# Designing a minibinder for a YgiT-type zinc finger protein

The target was a YgiT-type zinc finger domain protein from unclassified Candidatus Bathyarchaeota.

Target sequence: MAKCHFCGGEIVKGKKTFTITRGDYHVIIRDIQTDVCSQCEEAYYDPQQGKAIEEILKTLDDQVKRLQTPIPSTKS

Starting binder sequence: EKKLKAAVIYRRKDGIIVVNIYLNEESIEEAYNIPEDVNGAELEIEGESLEEIAEKLKEELPEFFEELKQQ

Modelled complex:
């Protein structure tokens, strides 16, 4: 009897693409196998998946910020 | 149960960075057919779960991005 909190649809096993925009960059994680609402397609990640996604985002955020920092070396 | 293969595809265009992570081999091959009119790079990782892939990214991404800074 799992029901979507937003639309009341049935939650089934499916695949979901996770997308987030963080300032000047976008992260797209495709084909995450998880529980998805069959009506509104909202994804319900288990705690391990949620933690893994958070860890990936943290790692990317740290690294992308370093790319966006001005580096006044030999660029000109 | 099944092996996951992830490809991290970094692209930069007009100051915008897009990082794609594909979690199956068929989607990864499709992603490699994208036209090469943008600045890009890729990193491939294998794991048995999303959690394992996240751990490997912690080890691999610093080096991957350091090389991008030198381009």
């Amino acid at each position: 009897m799992a029901k979507c909190h937003f639309c009341g649809g049935e939650i089934v096993k499916g695949k979901k693409t996770f997308t987030i925009t963080r300032g000047d960059y976008h992260v797209i994680i495709r084909d995450i196998q998880t529980d998805v609402c069959s009506q509104c397609e909202e994804a319900y990640y288990d705690p391990q998946q949620g933690k893994a996604i958070e860890e990936i985002l943290k790692t990317l955020d740290d690294q992308v910020k370093r790319l966006q920092t001005p580096i006044p070396s030999t660029k000109s | 149960e099944k092996k996951l293969k992830a490809a991290v595809i970094y692209r930069r265009k007009d100051g915008i960075i897009v990082v794609n992570i594909y979690l199956n081999e068929e989607s990864i091959e499709e992603a490699y057919n994208i036209p090469e009119d943008v600045n890009g790079a890729e990193l491939e990782i294998e794991g048995e779960s999303l959690e394992e892939i996240a751990e490997k990214l912690k080890e691999e991404l610093p080096e991957f991005f350091e090389e991008l800074k030198q381009q």

All structures and binding outcomes here were predictions from a modeled interface, not measurements.

## Trial 1

The variant with Ile16 to Asn, Asn24 to Arg and Lys58 to Ser was predicted to bind about as well as the parent, meaning the best design so far. Arg24 lost Asn24's hydrogen bond to target Asp31. The binder shifted, trading some contacts for new ones through its Leu4 and Lys5, which may have compensated. The starting design remained the parent.

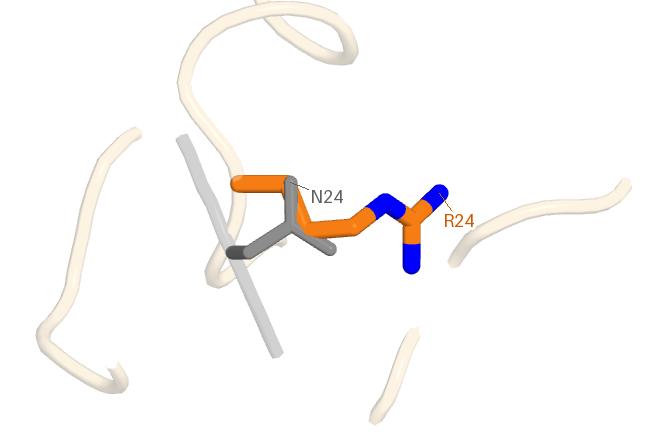
Asn24 to Arg, with the old binder overlaid on the new pose, the old side chain gray and the new orange; target residues, blue in close-ups, were too distant to draw. Each close-up shows one of several predicted models, with close polar atoms joined by dashes; only those that persist from model to model count as bonds in the text.

## Trial 2

With Tyr22 to Val and Lys58 to Tyr applied, binding was expected to persist about unchanged. Val22 gave up the ring's contact with target Arg30, but binder Glu30 formed a salt bridge there, perhaps offsetting the loss. Tyr58, like the lysine, only grazed target Thr59. Neither swap was kept.

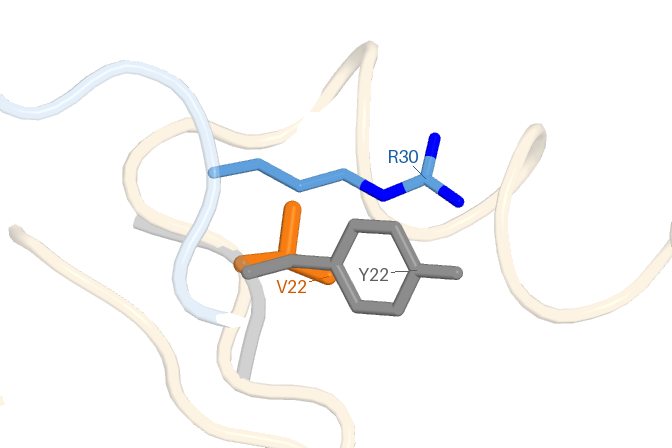
Tyr22 to Val, with target Arg30.

## Trial 3

Tyr10 was changed to Gln and Leu61 to Asn, and predicted binding declined. Tyr10 had rested against target Leu67, and Leu61 against target Thr59 and Leu60; neither polar replacement held a contact. Lost hydrophobic packing was the likely cause, though the swaps were not tested separately. Both were dropped.

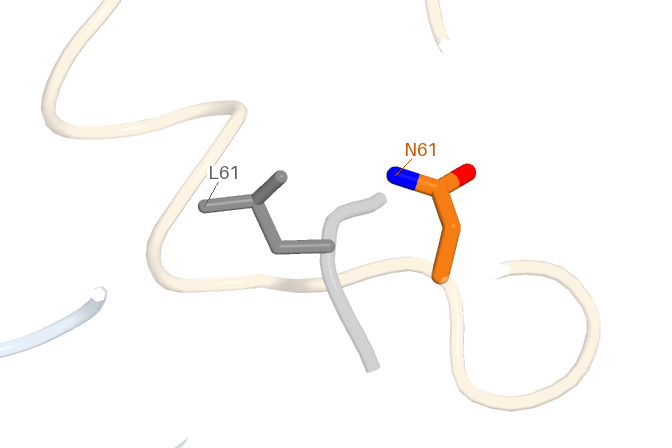
Leu61 to Asn, with the old binder overlaid on the new pose.

## Trial 4

Swapping Asn20 to Asp and Leu57 to Met gave a stronger predicted binder. Asn20 had lain against target Ile28, whereas Asp20 formed a salt bridge with target Arg30. Met57 kept leucine's contact with target Ile56 and also reached target Leu60. Charge pairing, the longer hydrophobic side chain or both could have helped. This design became the parent.

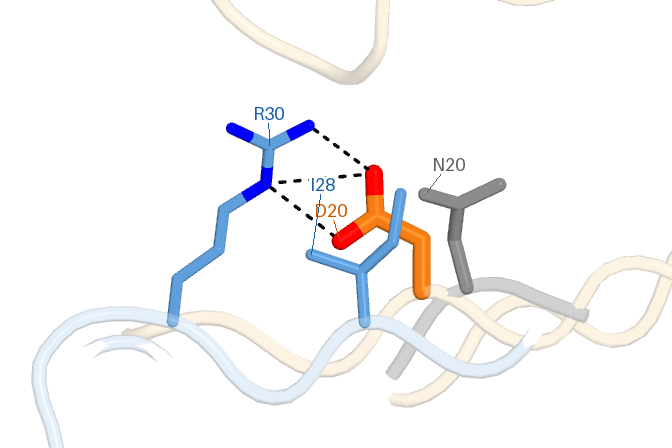
Asn20 to Asp, with target Ile28 and Arg30.

## Trial 5

Taken together, Ile17 to Leu and Phe65 to Leu were predicted to loosen binding. Leu17 gained contact with target Tyr25 but lost a backbone hydrogen bond to target Asp24, while Leu65 no longer reached target Val64. Beta-branched isoleucine may have suited the strand better, but neither swap could be blamed alone. The parent stayed.

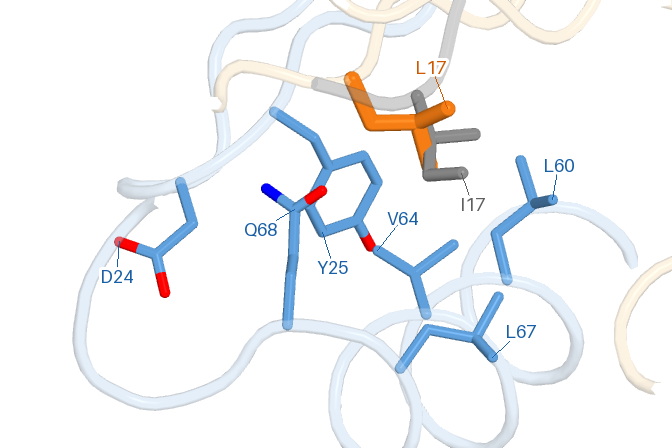
Ile17 to Leu, with target Asp24, Tyr25, Val64 and Leu67 among those drawn.

## Trial 6

For Glu25 to Pro and Asn39 to Glu, the computed verdict was neutral. Neither loop position held a lasting target contact before or after, consistent with the indifferent result, although contacts elsewhere rearranged. The swaps were set aside.

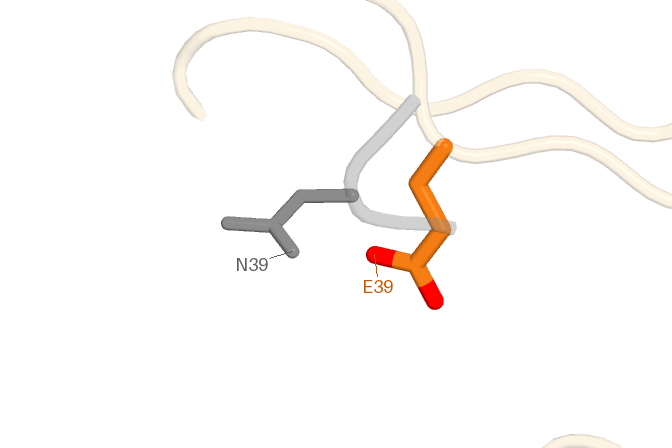
Asn39 to Glu, with no target residue near enough to draw.

## Trial 7

The variant with Ala54 to Trp and Lys58 to Tyr was predicted to bind far less tightly than the parent. Ala54 had fitted against target Ala52 and Ile56; tryptophan left the former and hydrogen-bonded to the backbone of target Glu55. Tyr58 removed a salt bridge to that glutamate.

Crowding by tryptophan seemed plausible, since Tyr58 was tolerated in trial 2. That earlier parent lacked the salt bridge, however, so both swaps may have mattered. Neither was kept.

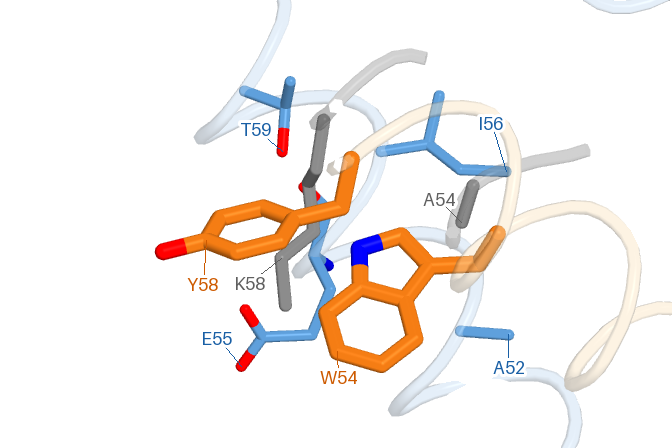
Ala54 to Trp and Lys58 to Tyr, with target Ala52, Glu55, Ile56 and Thr59.

## Trial 8

When Ile16 to Leu and Leu61 to Phe were applied, modeled binding stayed about the same. Leu16 kept contact with target Asp24 and added its neighbor Tyr25. Phe61 covered target Thr59 and Leu60 as leucine had, suggesting that either hydrophobic side chain could serve where asparagine had not. The parent was retained.

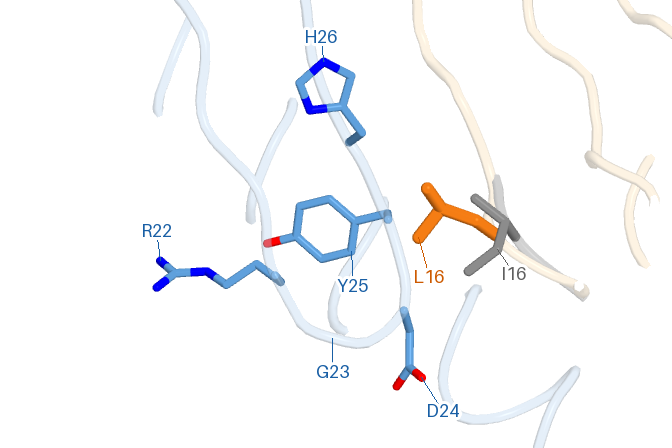
Ile16 to Leu, with target Arg22 through His26.

## Trial 9

Val19 was changed to Leu and Phe65 to Gln, and the predicted outcome was a decline. Leu19 preserved valine's contacts. Gln65 hydrogen-bonded to the backbone of target Gln63 but lost target Val64. A polar amide may have suited that largely hydrophobic patch poorly, though leucine's extra bulk could also have contributed. Both were discarded.

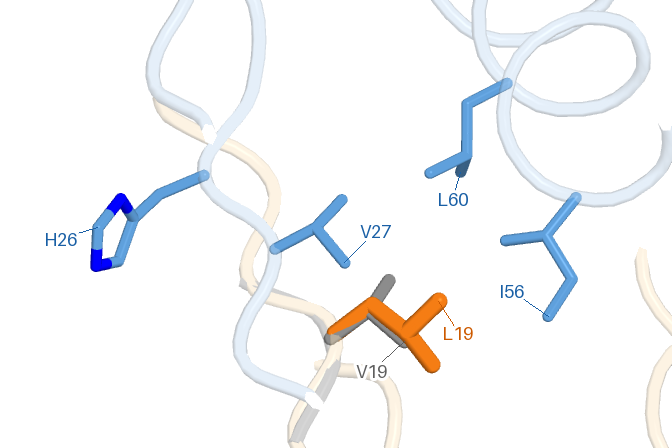
Val19 to Leu, with target His26, Val27, Ile56 and Leu60.

## Trial 10

Swapping Val19 to Tyr and Ile21 to Phe left a much weaker predicted binder. The original residues had paired with the target backbone at His26, Ile28 and Arg30. Now the binder shifted: Tyr19 lost the hydrogen bond to target Ile28, and Phe21 the one to target Arg30. The rings were probably too large for the original strand pairing, and the parent stood.

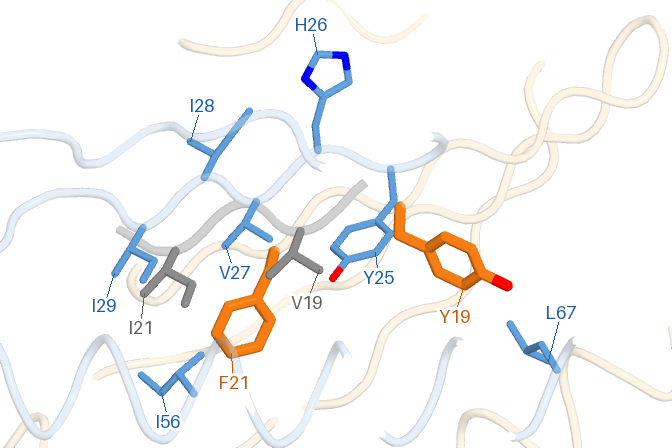
Val19 to Tyr and Ile21 to Phe, with the old binder overlaid on the new pose, beside target Tyr25 through Ile29, Ile56 and Leu67.

## Trial 11

As a set, Leu23 to Thr, Glu44 to Ile and Glu63 to Ile were expected to tighten binding. Leu23 had no stable target contact in the parent, whereas Thr23 hydrogen-bonded to the target backbone at Arg30 and Asp31. The other positions engaged the target neither before nor after, making threonine the likeliest contributor, though it was not tested alone. All three entered the new parent.

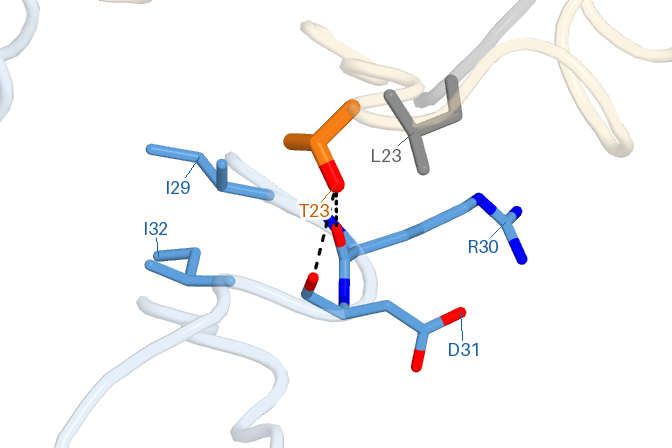
Leu23 to Thr, with target Ile29 through Ile32.

## Trial 12

For Arg12 to Lys, Tyr22 to Trp and Glu51 to Asn, the predicted verdict was neutral. Trp22 lay against target Arg30 as tyrosine had, so the larger ring apparently added little. Binder position 12 stayed off the interface and position 51 at its fringe. None was carried forward.

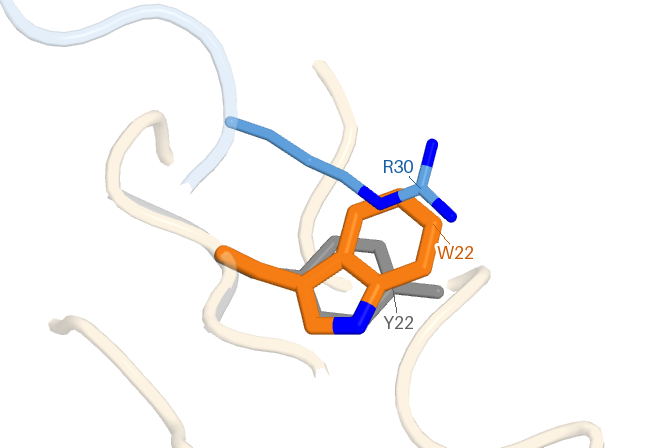
Tyr22 to Trp, with target Arg30.

## Trial 13

The variant with Glu1 to Gly and Lys2 to Pro was predicted to bind more tightly than the parent. Glu1 had merely brushed target Gln33, and neither new residue made a sustained contact, so the contacts did not explain the gain. This variant became the parent.

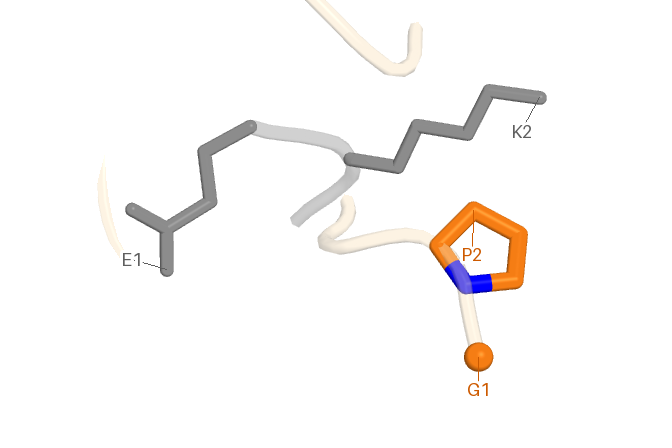
Glu1 to Gly and Lys2 to Pro, with the old binder overlaid on the new pose.

## Trial 14

When Val19 to His and Thr23 to Asp were applied, modeled binding weakened sharply. His19 lost valine's backbone hydrogen bonds and its packing against target Val27 and Leu60. Asp23 lost threonine's hydrogen bonds. A bulky polar ring probably fitted the hydrophobic site poorly, and target Asp31 may have repelled the new aspartate. Both swaps were dropped.

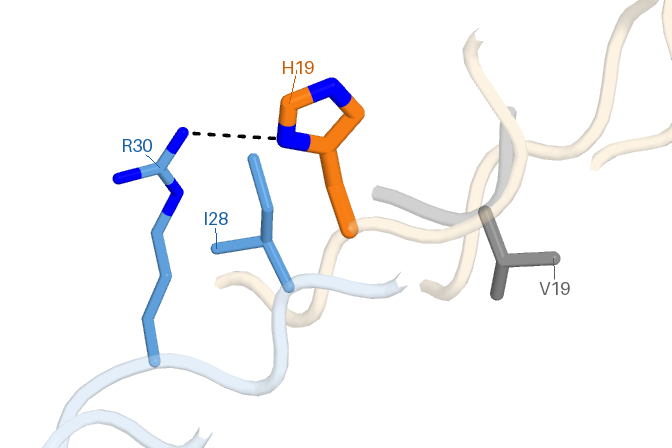
Val19 to His, with the old binder overlaid on the new pose, beside target Ile28 and Arg30.

## Trial 15

Ile21 was changed to Val and Leu50 to Phe, and predicted binding fell. Val21 kept isoleucine's backbone pairing and contact with target Ile29. Phe50 gained target Ile32, Gln49 and Ile53 but lost target Ile56. The pair may have fitted less snugly despite the wider reach, though the contacts gave no clear cause. The parent stayed.

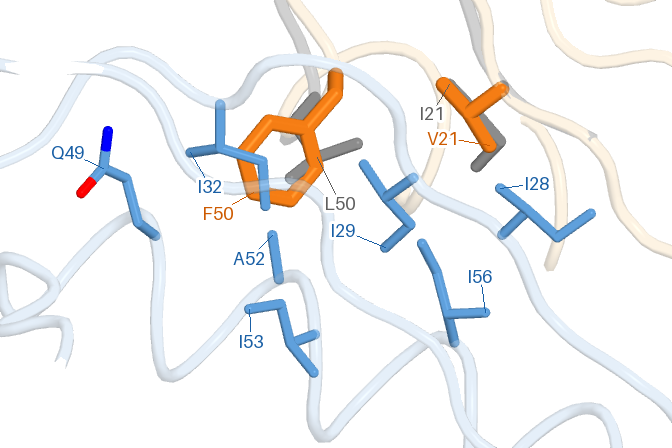
Leu50 to Phe and Ile21 to Val, with target Ile29, Ile32, Gln49, Ile53 and Ile56 among those drawn.

## Trial 16

Swapping Ile16 to Val and Phe65 to Val left an about equally good predicted binder. Val16 kept target Tyr25 but lost target Asp24. Val65 exchanged target Val64 for target Arg66, which also formed a salt bridge with binder Glu66, perhaps compensating. Losing the contact with target Val64, as also happened in trials 5 and 9, was therefore not always costly. Neither swap was kept.

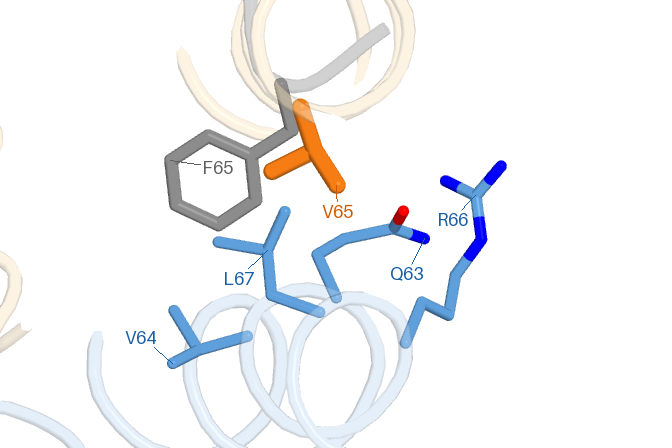
Phe65 to Val, with target Gln63, Val64, Arg66 and Leu67.

## The final design

The best design came from trial 13 and was predicted to bind far better than the start. It carried Glu1 to Gly, Lys2 to Pro, Asn20 to Asp, Leu23 to Thr, Glu44 to Ile, Leu57 to Met and Glu63 to Ile.

Final binder sequence: GPKLKAAVIYRRKDGIIVVDIYTNEESIEEAYNIPEDVNGAELIIEGESLEEIAEKMKEELPIFFEELKQQ

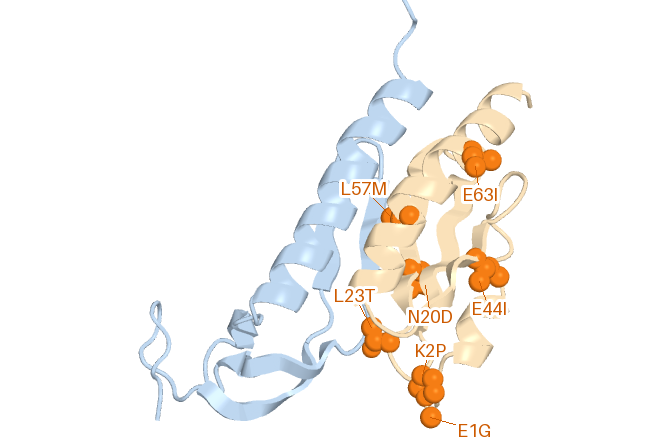
The final complex, with the target pale blue, the binder pale orange and side chains that differ from the start as orange spheres.

## What the predictions favored

Because swaps always came in groups, preferences at single positions remained inferences. The predictions favored a binder strand whose beta-branched Ile17, Val19 and Ile21 paired with the target backbone between Asp24 and Arg30 while their side chains met hydrophobic residues. Alongside these, they favored an acid at binder position 20 facing target Arg30, and a small, neutral hydrogen-bonding residue at position 23.

Against the target's helical face from Ala52 to Leu67, they favored hydrophobic binder residues: Leu50, a small Ala54, Met57, Leu or Phe at 61, and Phe or possibly Val at 65. Binder Lys58 added a salt bridge to target Glu55.

The predictions disfavored designs with bulky rings at binder positions 19, 21, 50 or 54, polar amides at 61 or 65, or an acid at 23. The largest predicted losses accompanied disrupted strand pairing or tryptophan in place of binder Ala54.